Client: What chemical problem does this site pose? The target is a DUF1902 domain-containing protein from Pseudohalocynthiibacter aestuariivivens, and the binder is a nanobody.

Target sequence: MKNRLINITATWDGKTGIWVATSTDVQGLAIEAERPEDLESKAETAIANLLGLSDAEALDVIIRFQWIA

Starting nanobody: QVQLQESGGGLVQPGGSLRLSCAASGLTSSTEAMGWFRQAPGKEREFVAMIRWISGRTDYADSVKGRFTISRDNGKNTVYLQMDSLKPEDTAVYYCAASTYYRRRYRGEEFYDSWGQGTQVTVSS

Here is the predicted structure of the unmutated complex.
Amino acid sequence: MKNRLINITATWDGKTGIWVATSTDVQGLAIEAERPEDLESKAETAIANLLGLSDAEALDVIIRFQWIA
Amino acid sequence: QVQLQESGGGLVQPGGSLRLSCAASGLTSSTEAMGWFRQAPGKEREFVAMIRWISGRTDYADSVKGRFTISRDNGKNTVYLQMDSLKPEDTAVYYCAASTYYRRRYRGEEFYDSWGQGTQVTVSS
């Protein structure tokens, strides 16, 4: 069984008070959230949608967040 | 190179309490969860509790719900396991574990990539 690793860079934007996340692993990923836990939830959904993953395939996704404040 | 160091184990009577601590070094921007596992002699290591680092959400094995509480220190890289109403069947070596990956499940030991050396808890009359 092969896990699918997705790297996400999450950067704090002090001017707007939000976390902004992008990924070189998932073309078109651009998400924002005020709270890190909301960003994590949005990332799960965005990855599945952008990559067209089934529910079963989504279970094999693991995410490495790099949080830059 | 996350390093985990457990402390707080010991001998306690049934019904007693202990608090385990796990100090983590190298826990920088990538830690997603920490948890506790335990292994009794002759048994497989089993899940006890975990806490998601960012959200603070917790999960517990059915056998410890209502008796054990996992928490983290604000501002320190330390996780605690408060163990109340201890029973002889809680006797085991308790291990701290950490994961640098965000995932939906954390009950299996395969979901953790760093482990402490273990601390002995003995519940005996």

Consultant: A glutamate-rich helix lies beside a strand bearing greasy side chains and an arginine, so a binder must accommodate charge and nonpolar surface close together. All structures and binding effects here are computed, not measured.

Numbering runs sequentially along each chain, without an antibody scheme. The binder starts with Tyr101 through Arg104 of CDR3 on the strand and helix, Ile54 of CDR2 on the helix, and Glu32 of CDR1 near the target's Glu40. Each step changes the best design so far, which I call the template.

Client: What does Y101W do?

Consultant: It ranks lower. The binder's Tyr101 rests against the target's Leu5, Ile62 and Arg64 and hydrogen-bonds to that arginine. Tryptophan is bulkier and lacks the hydroxyl, but this variant has no reliable pose to show which matters.

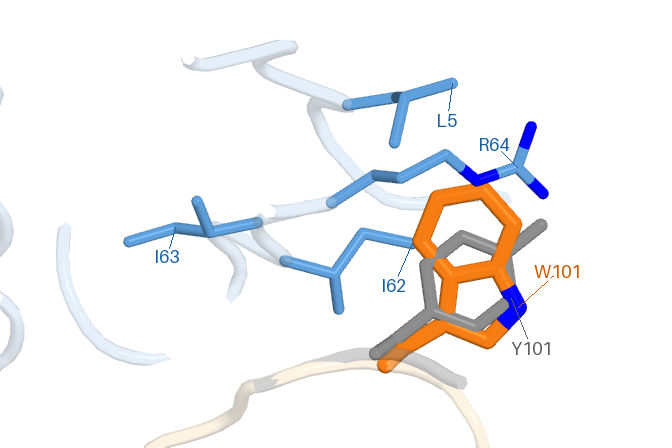
Y101W beside the target's Leu5, Ile62 and Arg64, with the old side chain gray, the new one orange and target residues blue. Dashes in these pictures mark polar contacts in a single prediction; a bond that most other predictions lack is treated as absent in the text.

Client: And R104Q?

Consultant: The calculation strongly favors it, and it becomes the template. The binder's Arg104 forms a salt bridge with the target's Glu44. Glutamine gives that up and nestles against Glu44 and Leu59, while the binder's Ile54 gains contact with the target's Glu37. A shorter, neutral side chain may suit this half-polar, half-greasy spot better, even with an acid available for pairing.

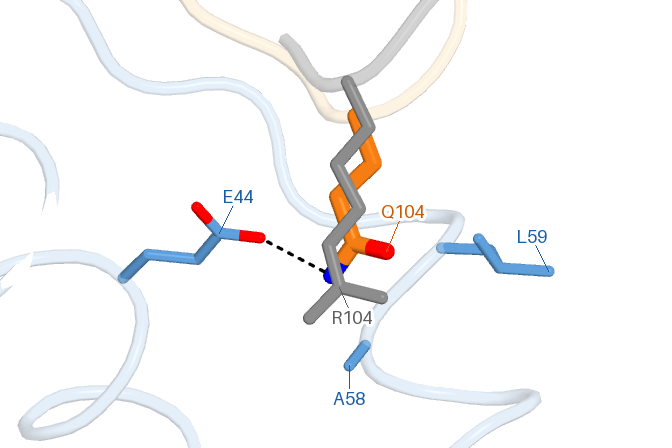
R104Q with the target's Glu44, Ala58 and Leu59.

Client: How does Y102F fare?

Consultant: It ranks far lower. Like the binder's Tyr102, phenylalanine lies against the target's Glu40, Glu44, Ile63 and Phe65 and makes a backbone-to-backbone hydrogen bond with Ile63. What disappears is the hydroxyl and its hydrogen bond to Glu44, which suggests that this bond matters greatly to predicted binding.

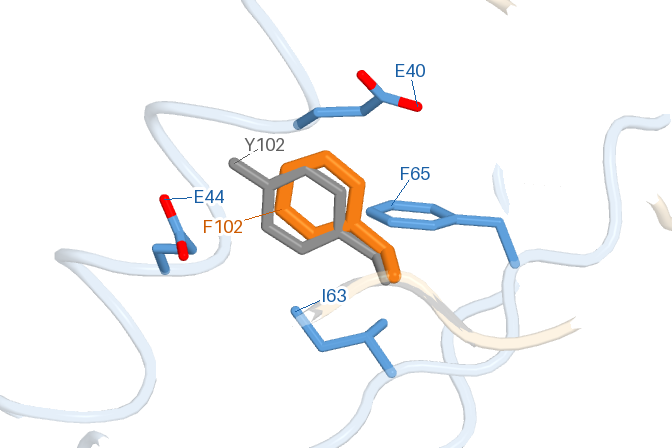
Y102F among the target's Glu40, Glu44, Ile63 and Phe65.

Client: What about Y101P?

Consultant: It is heavily disfavored, and no dependable pose emerges. Proline removes the aromatic ring that covers the target's Leu5, Ile62 and Arg64. It also constrains the backbone just before the binder's Tyr102, which could disturb the pairing with the target's strand.

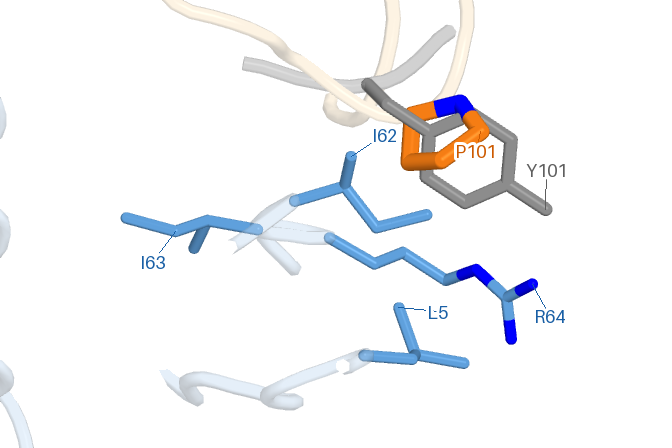
Y101P, laid onto the earlier design's pose, near the target's Leu5, Ile62 and Arg64.

Client: And Y101I at the same position?

Consultant: This too ranks far lower, with the binder's placement uncertain. Isoleucine is hydrophobic, like the target's Leu5 and Ile62, but offers Arg64 neither a flat ring nor a hydroxyl. Greasiness alone seems insufficient.

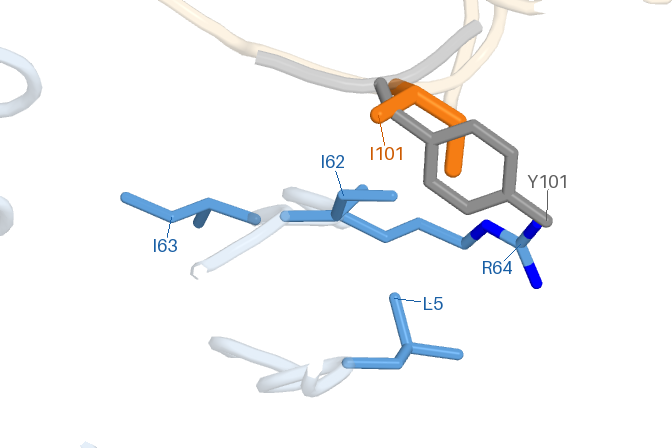
Y101I near the target's Leu5, Ile62 and Arg64.

Client: Suppose T100L accompanies Y101I?

Consultant: The pair is strongly disfavored and yields no trustworthy pose. The binder's Thr100 only grazes the target's Ile63. Leucine there fails to rescue the loss of Tyr101, and its own effect cannot be separated out.

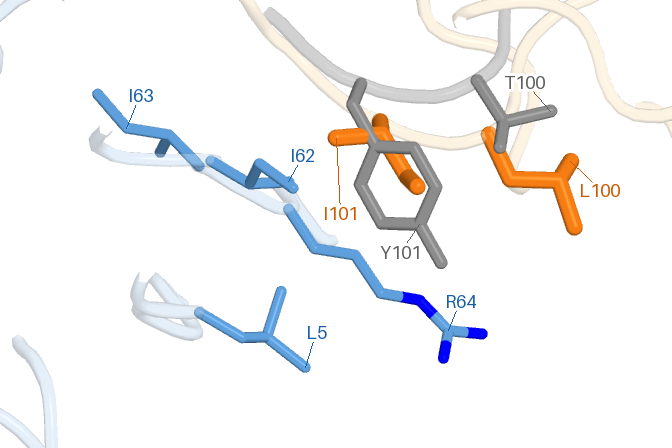
T100L and Y101I with the target's Leu5, Ile62, Ile63 and Arg64.

Client: What happens with Y102S?

Consultant: It falls far below the template, without a settled pose. Serine keeps a hydroxyl, but on a side chain probably too short to reach the target's Glu44 in the same way, and it has no ring to lay against Ile63 and Phe65.

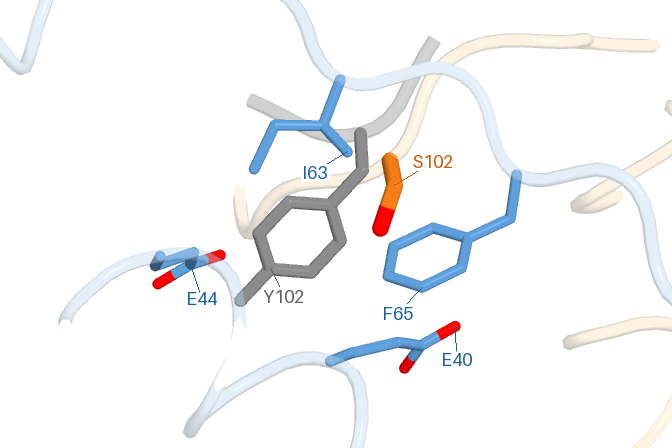
Y102S near the target's Glu40, Glu44, Ile63 and Phe65.

Client: How about R103I?

Consultant: The calculation disfavors it. In the template, the binder's Arg103 hydrogen-bonds to the target's Asn3 and leans on Ile62. Isoleucine keeps only the Ile62 contact. Losing the polar link may contribute, and a new hydrogen bond from the binder's Glu32 to the target's Trp67 does not compensate.

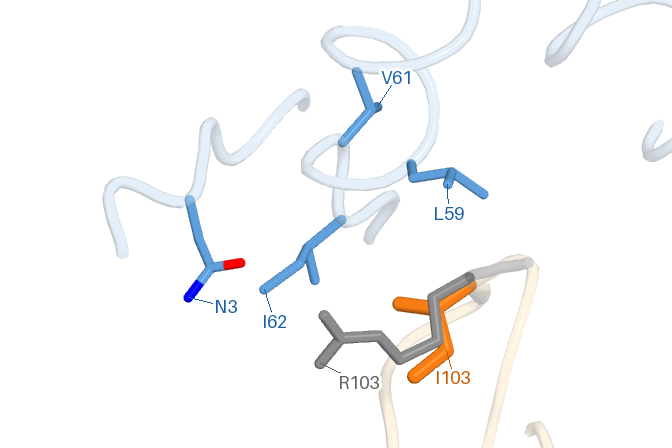
R103I beside the target's Asn3 and Ile62.

Client: What does E32F do in CDR1?

Consultant: It ranks much lower, and the pose is unresolved. The binder's Glu32 sits near the target's Glu40, so removing its charge might be expected to ease repulsion. The template's contacts do not explain the drop, though a bulky ring may fit poorly.

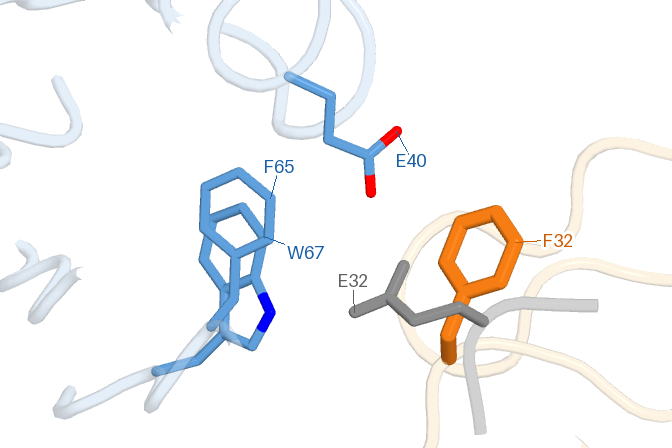
E32F near the target's Glu40, Phe65 and Trp67.

Client: And Q104S?

Consultant: It is sharply disfavored, leaving no credible pose. The binder's Gln104 reaches both the target's Glu44 and Leu59. Serine is also neutral and polar, but presumably too short to fill that space.

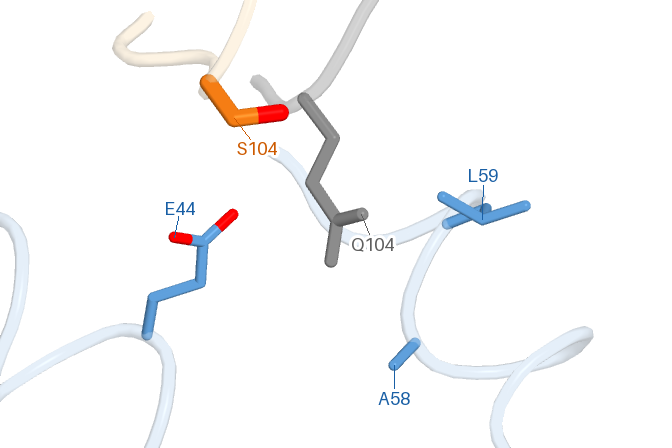
Q104S with the target's Glu44, Ala58 and Leu59.

Client: What about E32N together with I54R?

Consultant: They rank far lower, with no clear placement. The binder's Ile54 touches the target's Pro36, Glu37, Glu40 and Trp67. Removing an acid at 32 and adding a positive charge at 54 looks complementary to the helix, but also sacrifices a nonpolar side chain. Neither change can be blamed alone.

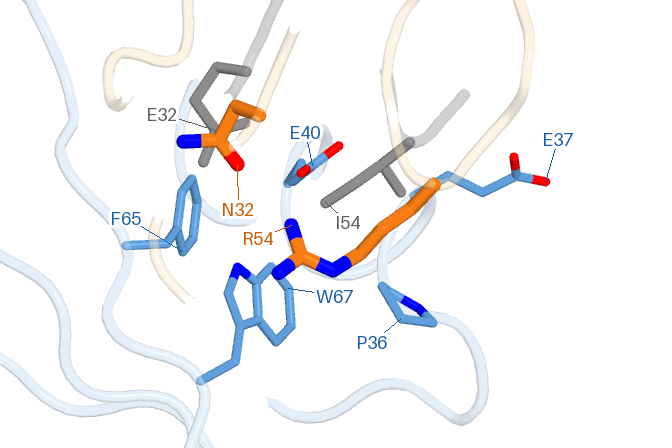
E32N and I54R near the target's Pro36, Glu37, Glu40 and Trp67.

Client: Where does R103N land?

Consultant: It ranks lower. Asparagine keeps contact with the target's Ile62 but, though polar, loses the hydrogen bond to Asn3. The binder's Arg105 gains a hydrogen bond to the target's Leu59 backbone, and the binder's Phe111 meets Asn3 and Ile62. Extra contacts evidently do not guarantee a better prediction.

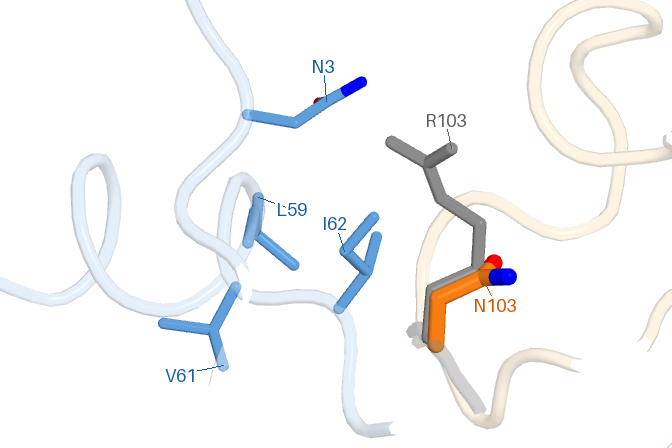
R103N beside the target's Asn3 and Ile62.

Client: What comes of I54F?

Consultant: It is favored by the calculation and carries forward in the template. Phenylalanine keeps isoleucine's contacts with the target's Pro36, Glu37 and Trp67 and drops the one with Glu40. The binder's Glu32 also gains a hydrogen bond to Trp67. An aromatic ring plausibly suits the proline and tryptophan surfaces better.

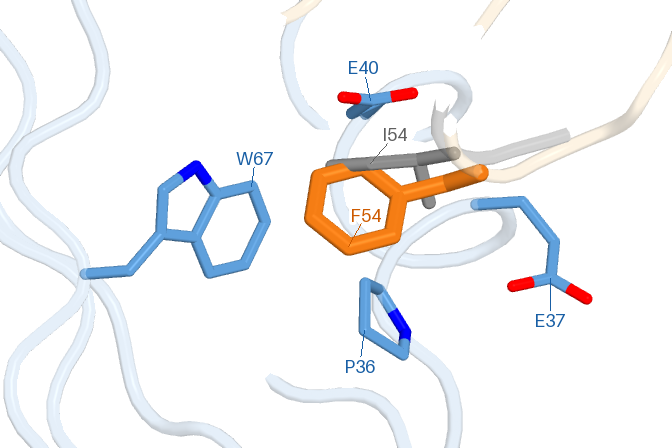
I54F against the target's Pro36, Glu37, Glu40 and Trp67.

Client: And T100R with R103V?

Consultant: The pair ranks higher, so both join the template. The binder's Thr100 only brushes the target's Ile63 and Arg64, and arginine there puts a like charge near Arg64. Val103 keeps the contact with the target's Ile62 but loses the Asn3 hydrogen bond, so that bond is not indispensable. These contacts do not explain the gain, and neither change can take the credit alone.

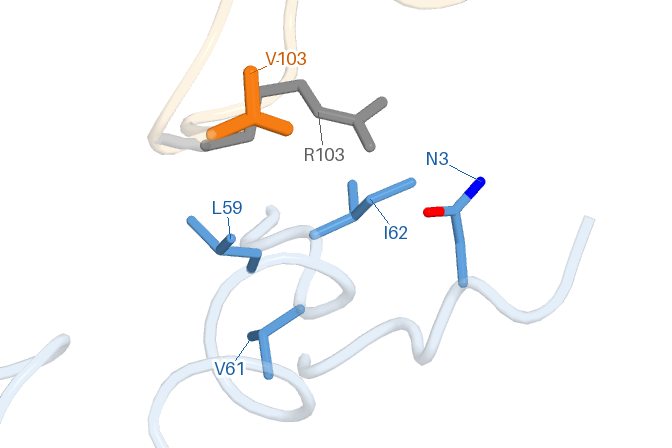
R103V beside the target's Asn3 and Ile62.

Client: How does Q104M compare?

Consultant: It ranks far lower. Methionine still touches the target's Glu44 but trades Leu59 for Val61 and Ile63. Other contacts shift too: the binder's Phe54 leaves the target's Glu37 and meets Trp19, the binder's Ser55 reaches Pro36 and hydrogen-bonds to Glu40, and the binder's Glu32 parts from Glu40 and Trp67. A greasy side chain here may pull the binder into a less suitable position.

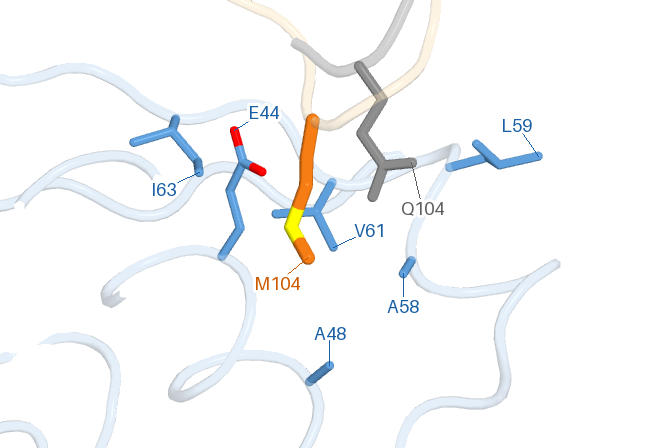
Q104M with the target's Glu44, Leu59, Val61 and Ile63.

Client: What about Y102R combined with Q104N?

Consultant: The calculation strongly disfavors them and finds no convincing pose. Arginine replaces the ring that bridges the target's helix and strand, while asparagine shortens the reach toward the target's Glu44 and Leu59. Either could be responsible.

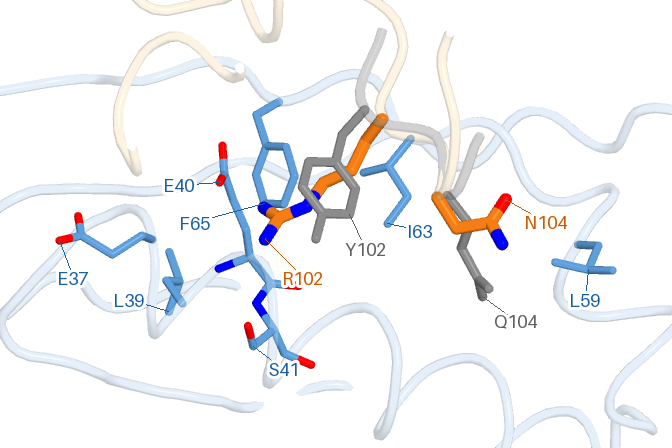
Y102R and Q104N, laid onto the earlier design's pose, near the target's Glu40, Leu59, Ile63 and Phe65.

Client: What does Y101S give?

Consultant: It ranks lower. In this template, the binder's Tyr101 covers the target's Leu5, Ile62 and Arg64 without a hydrogen bond. Serine makes one to Arg64 but loses the packing, suggesting that a well-fitting ring is worth more.

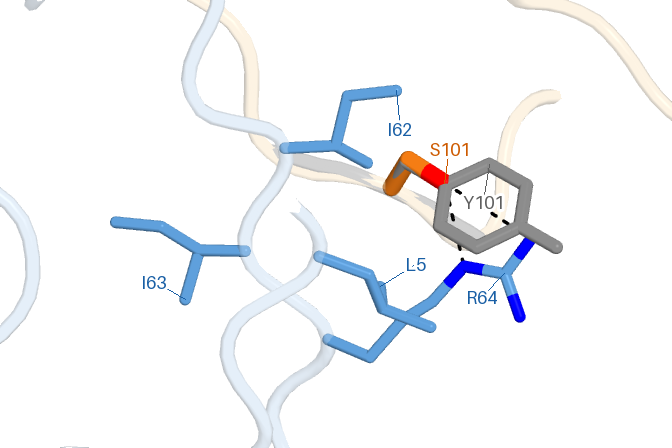
Y101S near the target's Leu5, Ile62 and Arg64.

Client: And F54I?

Consultant: This reversal is disfavored. Isoleucine regains the target's Glu40 while still touching Pro36, Glu37 and Trp67. The preference for phenylalanine therefore holds with the binder's Arg100 and Val103 present, and probably reflects how well it fits.

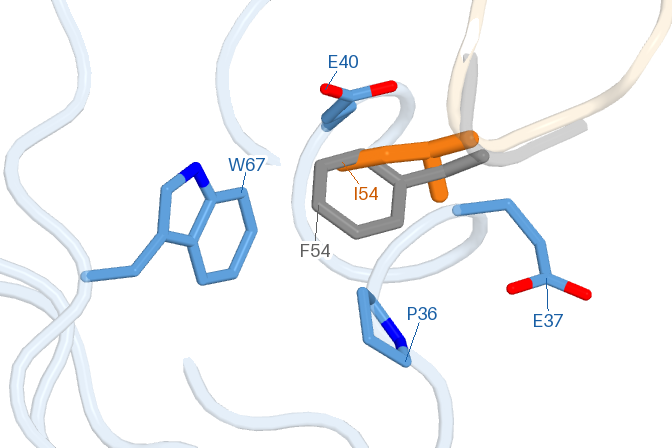
F54I against the target's Pro36, Glu37, Glu40 and Trp67.

Client: What is the result of Y102D?

Consultant: It ranks far lower and cannot be placed with confidence. Aspartate removes the ring and hydroxyl and would bring negative charge toward the target's Glu40 and Glu44, a likely mismatch.

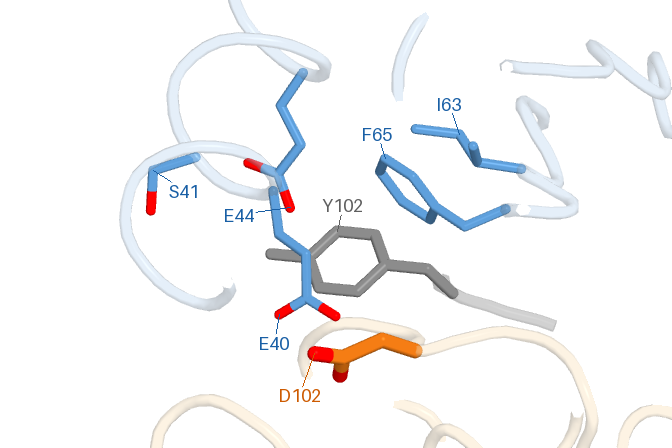
Y102D, laid onto the earlier design's pose, near the target's Glu40, Glu44, Ile63 and Phe65.

Client: Which design is best overall?

Consultant: The one carrying I54F, T100R, R103V and R104Q. It ranks far higher than the start, and its interface is predicted with confidence.

Final nanobody: QVQLQESGGGLVQPGGSLRLSCAASGLTSSTEAMGWFRQAPGKEREFVAMIRWFSGRTDYADSVKGRFTISRDNGKNTVYLQMDSLKPEDTAVYYCAASRYYVQRYRGEEFYDSWGQGTQVTVSS

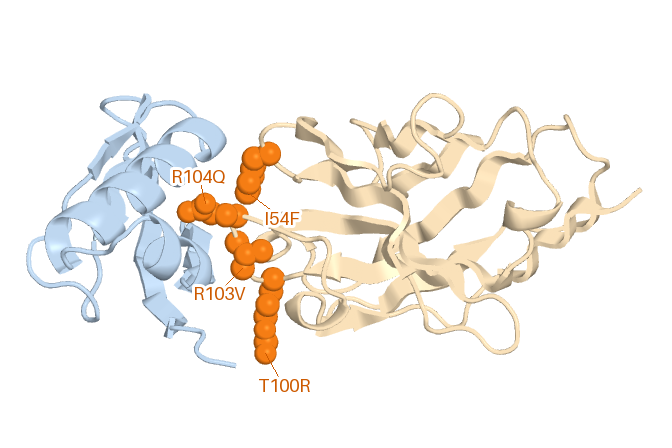
The whole final complex, with the target pale blue, the binder pale orange and side chains that differ from the start as orange spheres.

Client: So what does this target want from a binder?

Consultant: The predictions favor an interface centered on CDR3. Position 102 wants tyrosine, with its ring against the target's Ile63 and Phe65, its hydroxyl bonded to Glu44 and its backbone paired with Ile63. Position 101 also prefers tyrosine, spread over the target's Leu5, Ile62 and Arg64. At 104, glutamine's length and neutral amide appear to suit the target's Glu44 and Leu59. In CDR2, Phe54 is favored against the target's Pro36 and Trp67.

The binder's Arg100 and Val103 are supported only as a pair. Around the edges, its Arg105, Glu110 and Phe111 touch the target's Leu59, Met1 and Ile62, respectively, but their importance is untested.

The predictions argue against replacing either tyrosine, or putting serine or methionine at 104. They also caution against designing by charge alone: the binder's Glu32, which bonds to the target's Trp67, is best kept despite the nearby Glu40, and at 104 a neutral side chain ranks far above a salt bridge.